Q: What are the target and the starting design, and how do they sit together?

The target, an HTH bat-type domain-containing protein: MPHTKLIVTIPEETWIHGVSTAHPDIEFTVVATLAGETTGIALLECTASNGSEVLVDIERREDVTDLDLLWTHDDELLLQVETEAPVLLTPVWRTGVLPQTPFVVRDGEVTWELTTTSGRLSRLGDRLADAEIRFDIEYVRTFGTDFASHLLTDRQRQLVLAAFERGYYATPRTATLTEVAESVGISKATASDTLHRAEGRIIDWFIGEHVTNDGGTDRPLD

The starting design, a 64-residue minibinder: DKKPVIKPKIYGDNEISLNGIAKSDKDFEILKDVIVEIIMKMRKGMSPRKAVEEAAKKYGVKII

The predicted pose of the binder on its target:
Amino acid sequence: MPHTKLIVTIPEETWIHGVSTAHPDIEFTVVATLAGETTGIALLECTASNGSEVLVDIERREDVTDLDLLWTHDDELLLQVETEAPVLLTPVWRTGVLPQTPFVVRDGEVTWELTTTSGRLSRLGDRLADAEIRFDIEYVRTFGTDFASHLLTDRQRQLVLAAFERGYYATPRTATLTEVAESVGISKATASDTLHRAEGRIIDWFIGEHVTNDGGTDRPLD
Amino acid sequence: DKKPVIKPKIYGDNEISLNGIAKSDKDFEILKDVIVEIIMKMRKGMSPRKAVEEAAKKYGVKII
Repeated sequence: MPHTKLIVTIPEETWIHGVSTAHPDIEFTVVATLAGETTGIALLECTASNGSEVLVDIERREDVTDLDLLWTHDDELLLQVETEAPVLLTPVWRTGVLPQTPFVVRDGEVTWELTTTSGRLSRLGDRLADAEIRFDIEYVRTFGTDFASHLLTDRQRQLVLAAFERGYYATPRTATLTEVAESVGISKATASDTLHRAEGRIIDWFIGEHVTNDGGTDRPLD
Repeated sequence: DKKPVIKPKIYGDNEISLNGIAKSDKDFEILKDVIVEIIMKMRKGMSPRKAVEEAAKKYGVKII
């Protein structure tokens, strides 16, 4: 499935446009959303030395029906904002195309990352256009099985997928290496060697492609 | 009849994409509590997978 990055211009009547443009130096990170037919919830984080002012500004918006401060520490806030007629979430509700969270809102713009089919993306775009919401497509990037097949052998790919799906890479693990090996019909020793080699190839690729060239606020690797 | 549904996407050990779509007011109220609980459990150090599983079980929500 293609991975798409959209830059959406937030409508001026929305609370999040108003609040983010009033505080253009604050990044509001939306960590979760809930889209209903006539209502919406956003859980968002921000770091603000003027947190009381941000809370007042949100609460005073006409489309905000409820505001809860769920957690705070130092200048960090976690907020739950409930809205009526959530202009941005209605196209999500109607199409079922879910933007990847977390996503950032800053100064009246939101960046959405989507992994969906071209047909589903087109339907979301139609609903955004019907709502007169401007957006720009920054890129469409394919994380295809063709790339994975060049990075990993078929056996390595099969085993990594089985391990991932069973929770072998979870913390805490929900599957043992023995269970993963049994699911694909190989010995534990073979699974250990195969996974180690596959992990090495994935980590090498990730470091070369995503860590040294990422200008974002990623977690440091060392 | 129909249980509310949540579709989390978990990336590695500690990252989650967490969104819900509610088809009714009843589902909206349930999923609101679920989403908050998942986020709060993760802030207390729980893994995304465990937080989702515990919250979904507690509230009777189906994970897709």

A: The binder's second strand pairs with the target strand around Thr33 and Ala35, and reaches the loop bearing Gln100 and Thr101. Its first helix lies across the target's sheet, over Leu34, Ile41 and Leu43. All structures and binding effects described here are computed, not measured.

Q: The first trial changes Ile35 to Met in the binder's helix, where isoleucine rests against target Leu34 and Leu43. What happens?

A: The modelled interaction gets weaker. Methionine meets target Ala32, Thr33 and Leu34 but leaves Leu43, and binder Asn19 and Ala22 each lose a hydrogen bond. The longer side chain may disturb the neighboring strand, and the starting design stays.

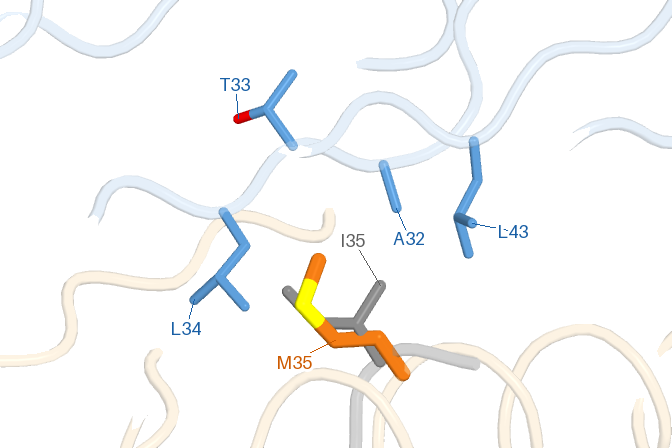
Ile35 to Met beside target Ala32, Thr33, Leu34 and Leu43, with the old side chain gray, the new one orange and target residues blue. Only one of the repeated predictions is pictured each time, with dashes for its possible hydrogen bonds; only those that persist from model to model count as bonds in the text.

Q: Binder Met40, further along the helix, grazes target Leu70, Trp71 and Leu78. What does Met40 to Glu do?

A: It is computed to be unfavorable. Glutamate only brushes Leu70, the binder moves on the target, and its Arg43 packs less against target Glu45. A charge probably suits this greasy patch poorly.

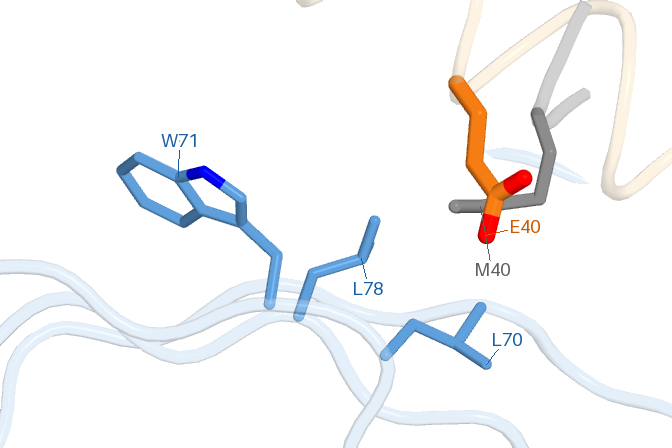
Met40 to Glu near target Leu70, Trp71 and Leu78.

Q: On the binder's strand, the Ala22 backbone hydrogen-bonds to target Ala35 and Trp93. How does Ala22 to Lys fare?

A: The modelled interaction gets far weaker. The variant cannot be placed on the target with confidence, so its contacts are unknown. A long, charged side chain may not fit where the backbones come so close.

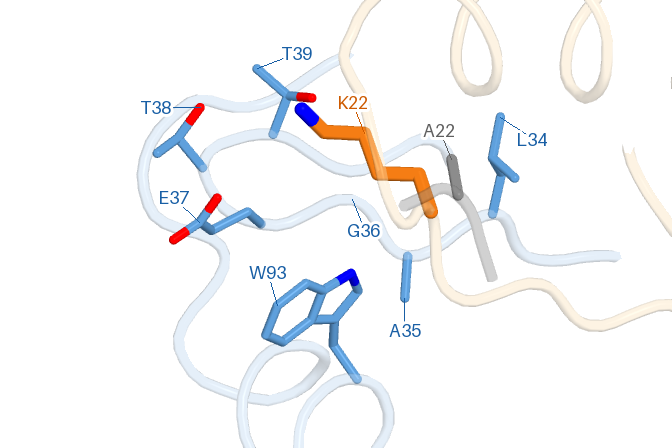
Ala22 to Lys, laid onto the earlier design's pose, by target Leu34 through Thr39 and Trp93.

Q: Binder Gly20 pairs its backbone with target Thr33 and Ala35. What about Gly20 to Leu?

A: This substitution is computed to be favorable, and the variant becomes the best design so far. The pairing holds, and binder Phe28, Lys32 and Ile39 gain contacts with target Ala35, Leu34 and Ala32 respectively, though binder Asn19 and Ile21 lose some. Leucine prefers a strand more than flexible glycine does, so it may steady this edge and help seat the helix.

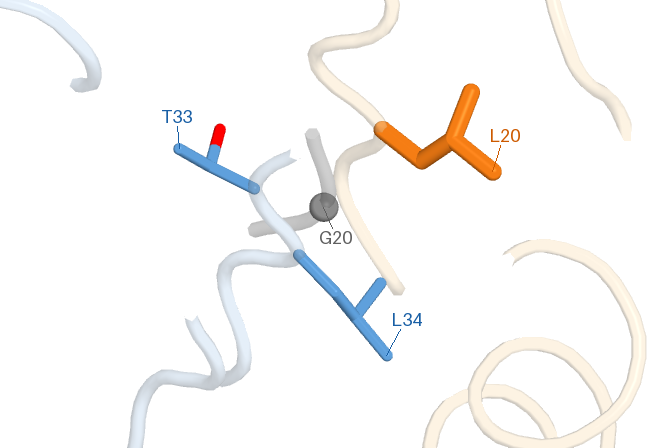
Gly20 to Leu alongside target Thr33 and Leu34.

Q: With Leu20 carried forward, what comes of Lys7 to Arg, in a binder loop that just reaches target Asp204?

A: The modelled interaction is essentially unchanged. Arginine keeps the charge but finds no lasting partner, and Lys7 stays.

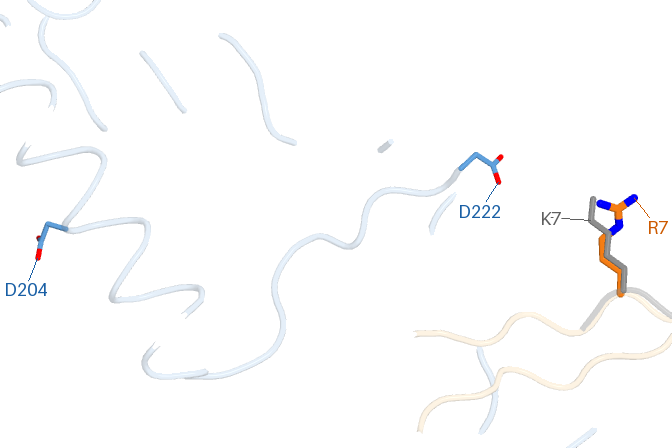
Lys7 to Arg with target Asp204 and Asp222.

Q: The next trial makes Ile35 to Met in the Leu20 design, where the isoleucine lies against target Leu43. What is the result?

A: The modelled interaction gets stronger, making this the best design so far. Methionine spans target Ala32, Thr33, Leu34, Ile41 and Leu43, and binder Leu20 now touches Leu34. Binder Lys32 gives up Leu34 and its salt bridge to Glu82, meeting target Gln80 instead. The same substitution was unfavorable alongside Gly20, so Leu20 apparently lets methionine settle into this hydrophobic patch. Both are carried forward.

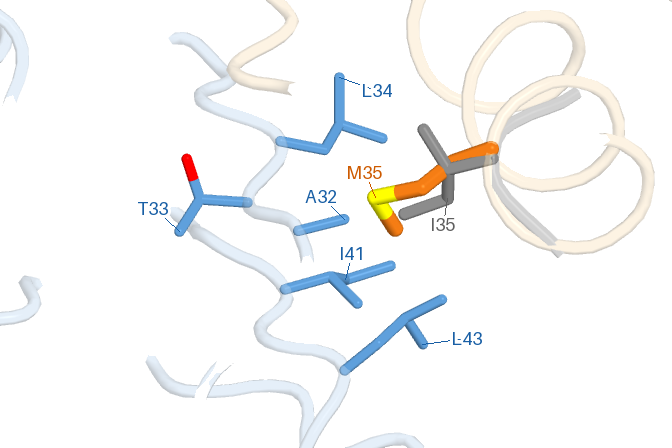
Ile35 to Met among target Ala32, Thr33, Leu34, Ile41 and Leu43.

Q: Early in the binder's helix, Phe28 covers target Leu34, Ala35, Gly36, Thr39 and Ile41. What follows from Phe28 to Pro?

A: It is computed to be strongly unfavorable. Proline only skims Leu34 and Thr39. Losing the broad aromatic surface is the likely cause, and proline may also distort the helix.

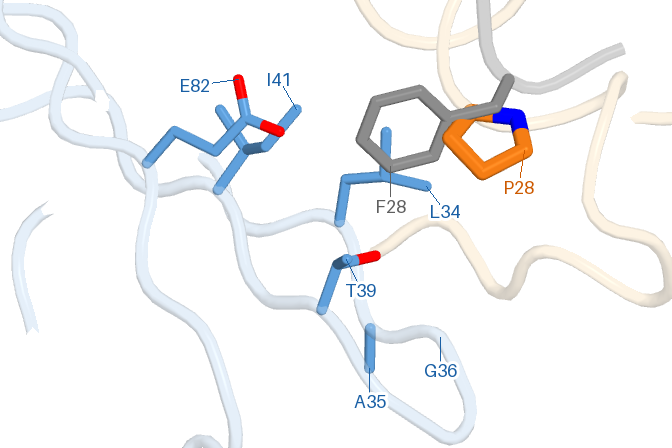
Phe28 to Pro facing target Leu34, Ala35, Gly36, Thr39, Ile41 and Glu82.

Q: And Ile16 to Leu, on the binder's strand, in faint contact with target Thr101 and Pro102?

A: The effect is computed to be neutral. Leucine makes the same light contacts, so side-chain branching seems to matter little here. Ile16 is kept.

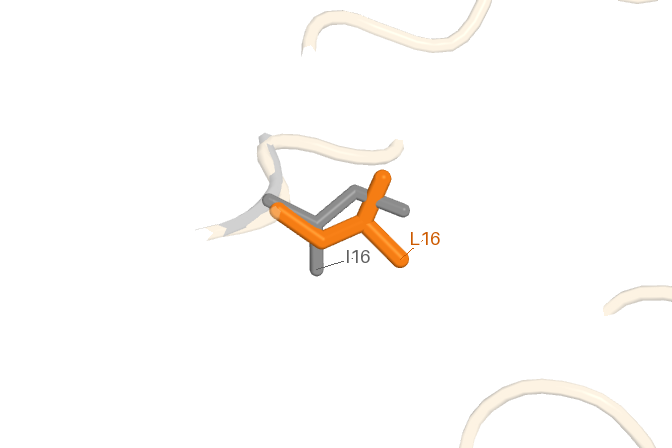
Ile16 to Leu, with the old binder laid onto the new pose and no target residue close enough to draw.

Q: Binder Arg43, on the helix, forms a salt bridge with target Glu45 and leans on Trp71. How does Arg43 to Lys compare?

A: The modelled interaction stays about level. Lysine preserves both contacts, suggesting that either long, positive side chain serves. Binder Ile21 gains contact with target Trp93 and Leu98 without a clear benefit, and Arg43 remains.

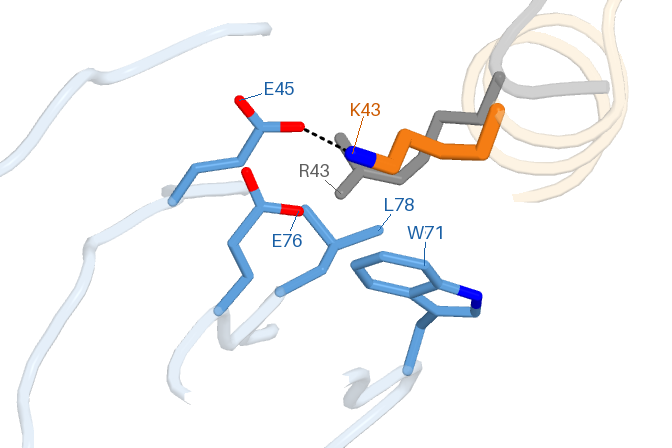
Arg43 to Lys near target Glu45, Trp71, Glu76 and Leu78.

Q: In the best design so far, binder Met40 rests on target Trp71. What does Met40 to Leu bring?

A: No real change is predicted, so methionine stays. Leucine sits lightly against Trp71 and Leu78. Given the earlier result with glutamate, being nonpolar may count for more here than exact shape.

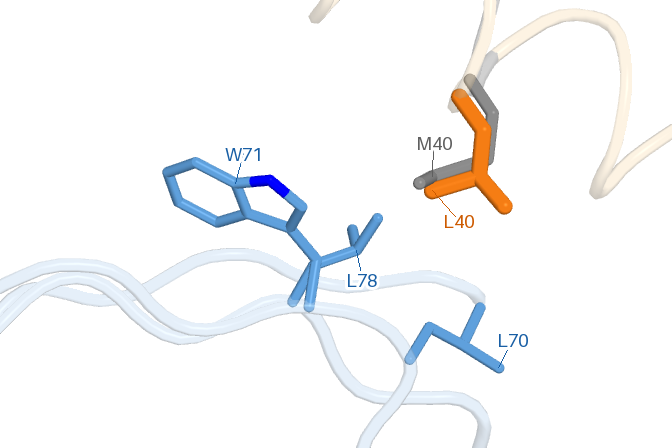
Met40 to Leu beside target Leu70, Trp71 and Leu78.

Q: Binder Leu31, in the helix, contacts target Leu34. What happens with Leu31 to Trp?

A: The modelled interaction weakens sharply. Tryptophan still touches Leu34, so the contacts do not explain the loss. Its bulky ring might crowd the junction of the binder's helix and strand.

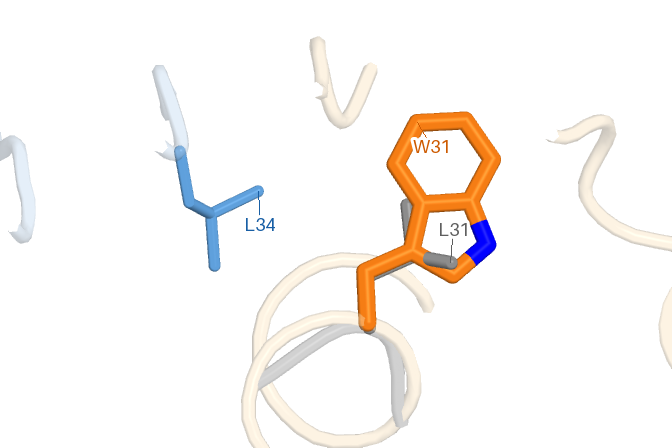
Leu31 to Trp by target Leu34, with the old binder laid onto the new pose.

Q: What about Val36 to Ala, where the binder's helix meets target Leu43 and Leu70?

A: Predicted binding is much the same. Alanine only grazes Leu43, Leu70 and Gln80, so valine's packing appears to contribute little, though Val36 is retained.

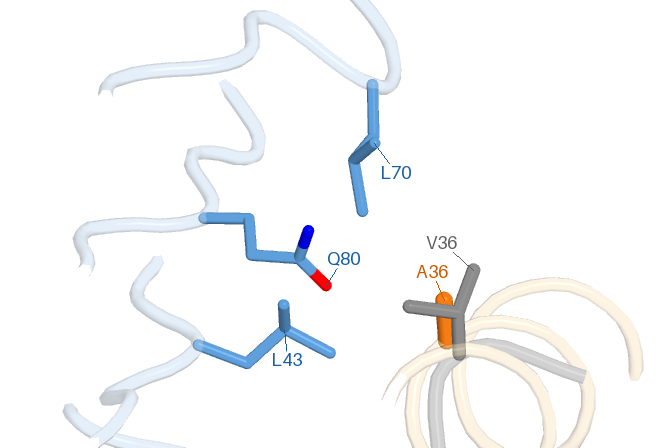
Val36 to Ala opposite target Leu43, Leu70 and Gln80.

Q: The binder's terminal residue has no persistent contact with the target. What does Ile64 to Gln do?

A: It is computed to make little difference and is not adopted. Glutamine finds no stable partner either, as might be expected away from the interface.

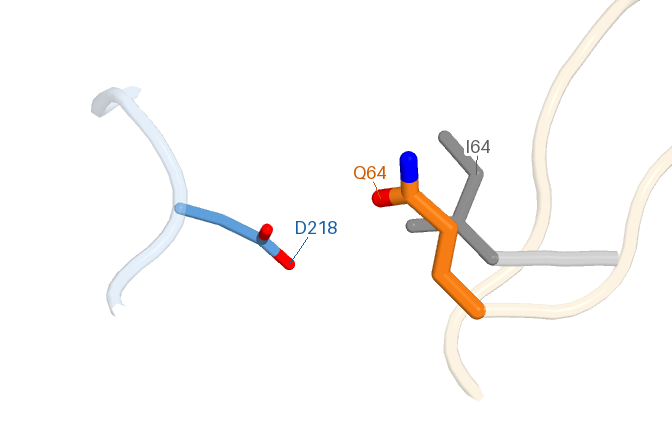
Ile64 to Gln with target Asp218.

Q: Ser17, on the binder's strand, touches target Gln100 and hydrogen-bonds to the Thr101 backbone. How does Ser17 to Asn turn out?

A: The modelled interaction gets weaker. Asparagine keeps those contacts and adds a hydrogen bond to Thr101, as does the backbone of binder Ile16, while binder Lys32 loses target Gln80. These changes do not readily explain the result, but extra hydrogen bonds need not repay the cost of displacing water.

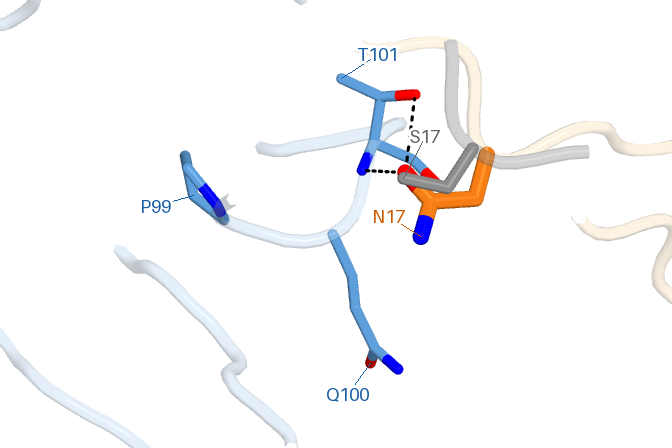
Ser17 to Asn against target Pro99, Gln100 and Thr101.

Q: Binder Leu20 pairs with target Thr33 and Ala35 and nestles against Leu34. What is the effect of Leu20 to Gln?

A: It is computed to be unfavorable. The backbone pairing survives, but the Leu34 contact goes. Binder Met35 also loses target Ile41 and Leu43, and binder Ile39 loses target Ala32. Since glycine and glutamine both fall short of leucine, a hydrophobic side chain here probably helps position the helix.

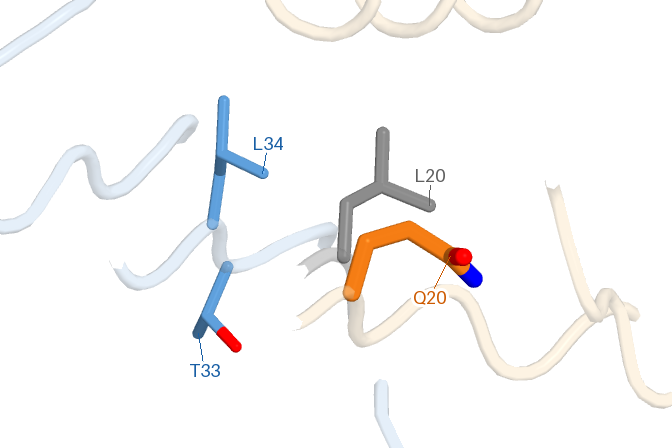
Leu20 to Gln next to target Thr33 and Leu34.

Q: Which design is best overall?

A: The one carrying Gly20 to Leu and Ile35 to Met. Its modelled interaction is far stronger than the starting design's, and its interface is predicted with confidence.

Its sequence: DKKPVIKPKIYGDNEISLNLIAKSDKDFEILKDVMVEIIMKMRKGMSPRKAVEEAAKKYGVKII

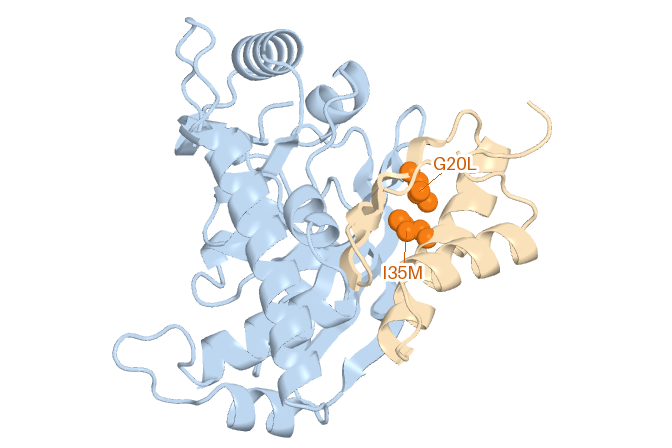
The whole final complex, with the target pale blue, the binder pale orange and the side chains that differ from the start as orange spheres.

Q: What does this target want from a binder?

A: The predictions favor a strand paired with target Thr33 and Ala35 through binder positions 18, 20 and 22, beside a helix covering target Leu34, Ile41 and Leu43. On the binder, they favor hydrophobic leucine at 20, flexible methionine at 35 provided that leucine is present, a broad aromatic ring at 28 and a moderate-sized leucine at 31. Small residues suit 17 and 22, a nonpolar one suits 40, and either arginine or lysine at 43 can meet target Glu45. Positions 7, 16, 36 and 64 tolerate the substitutions tried.

The predictions argue most strongly against lysine at 22, proline at 28 and tryptophan at 31, and also against asparagine at 17, glutamine at 20 and glutamate at 40.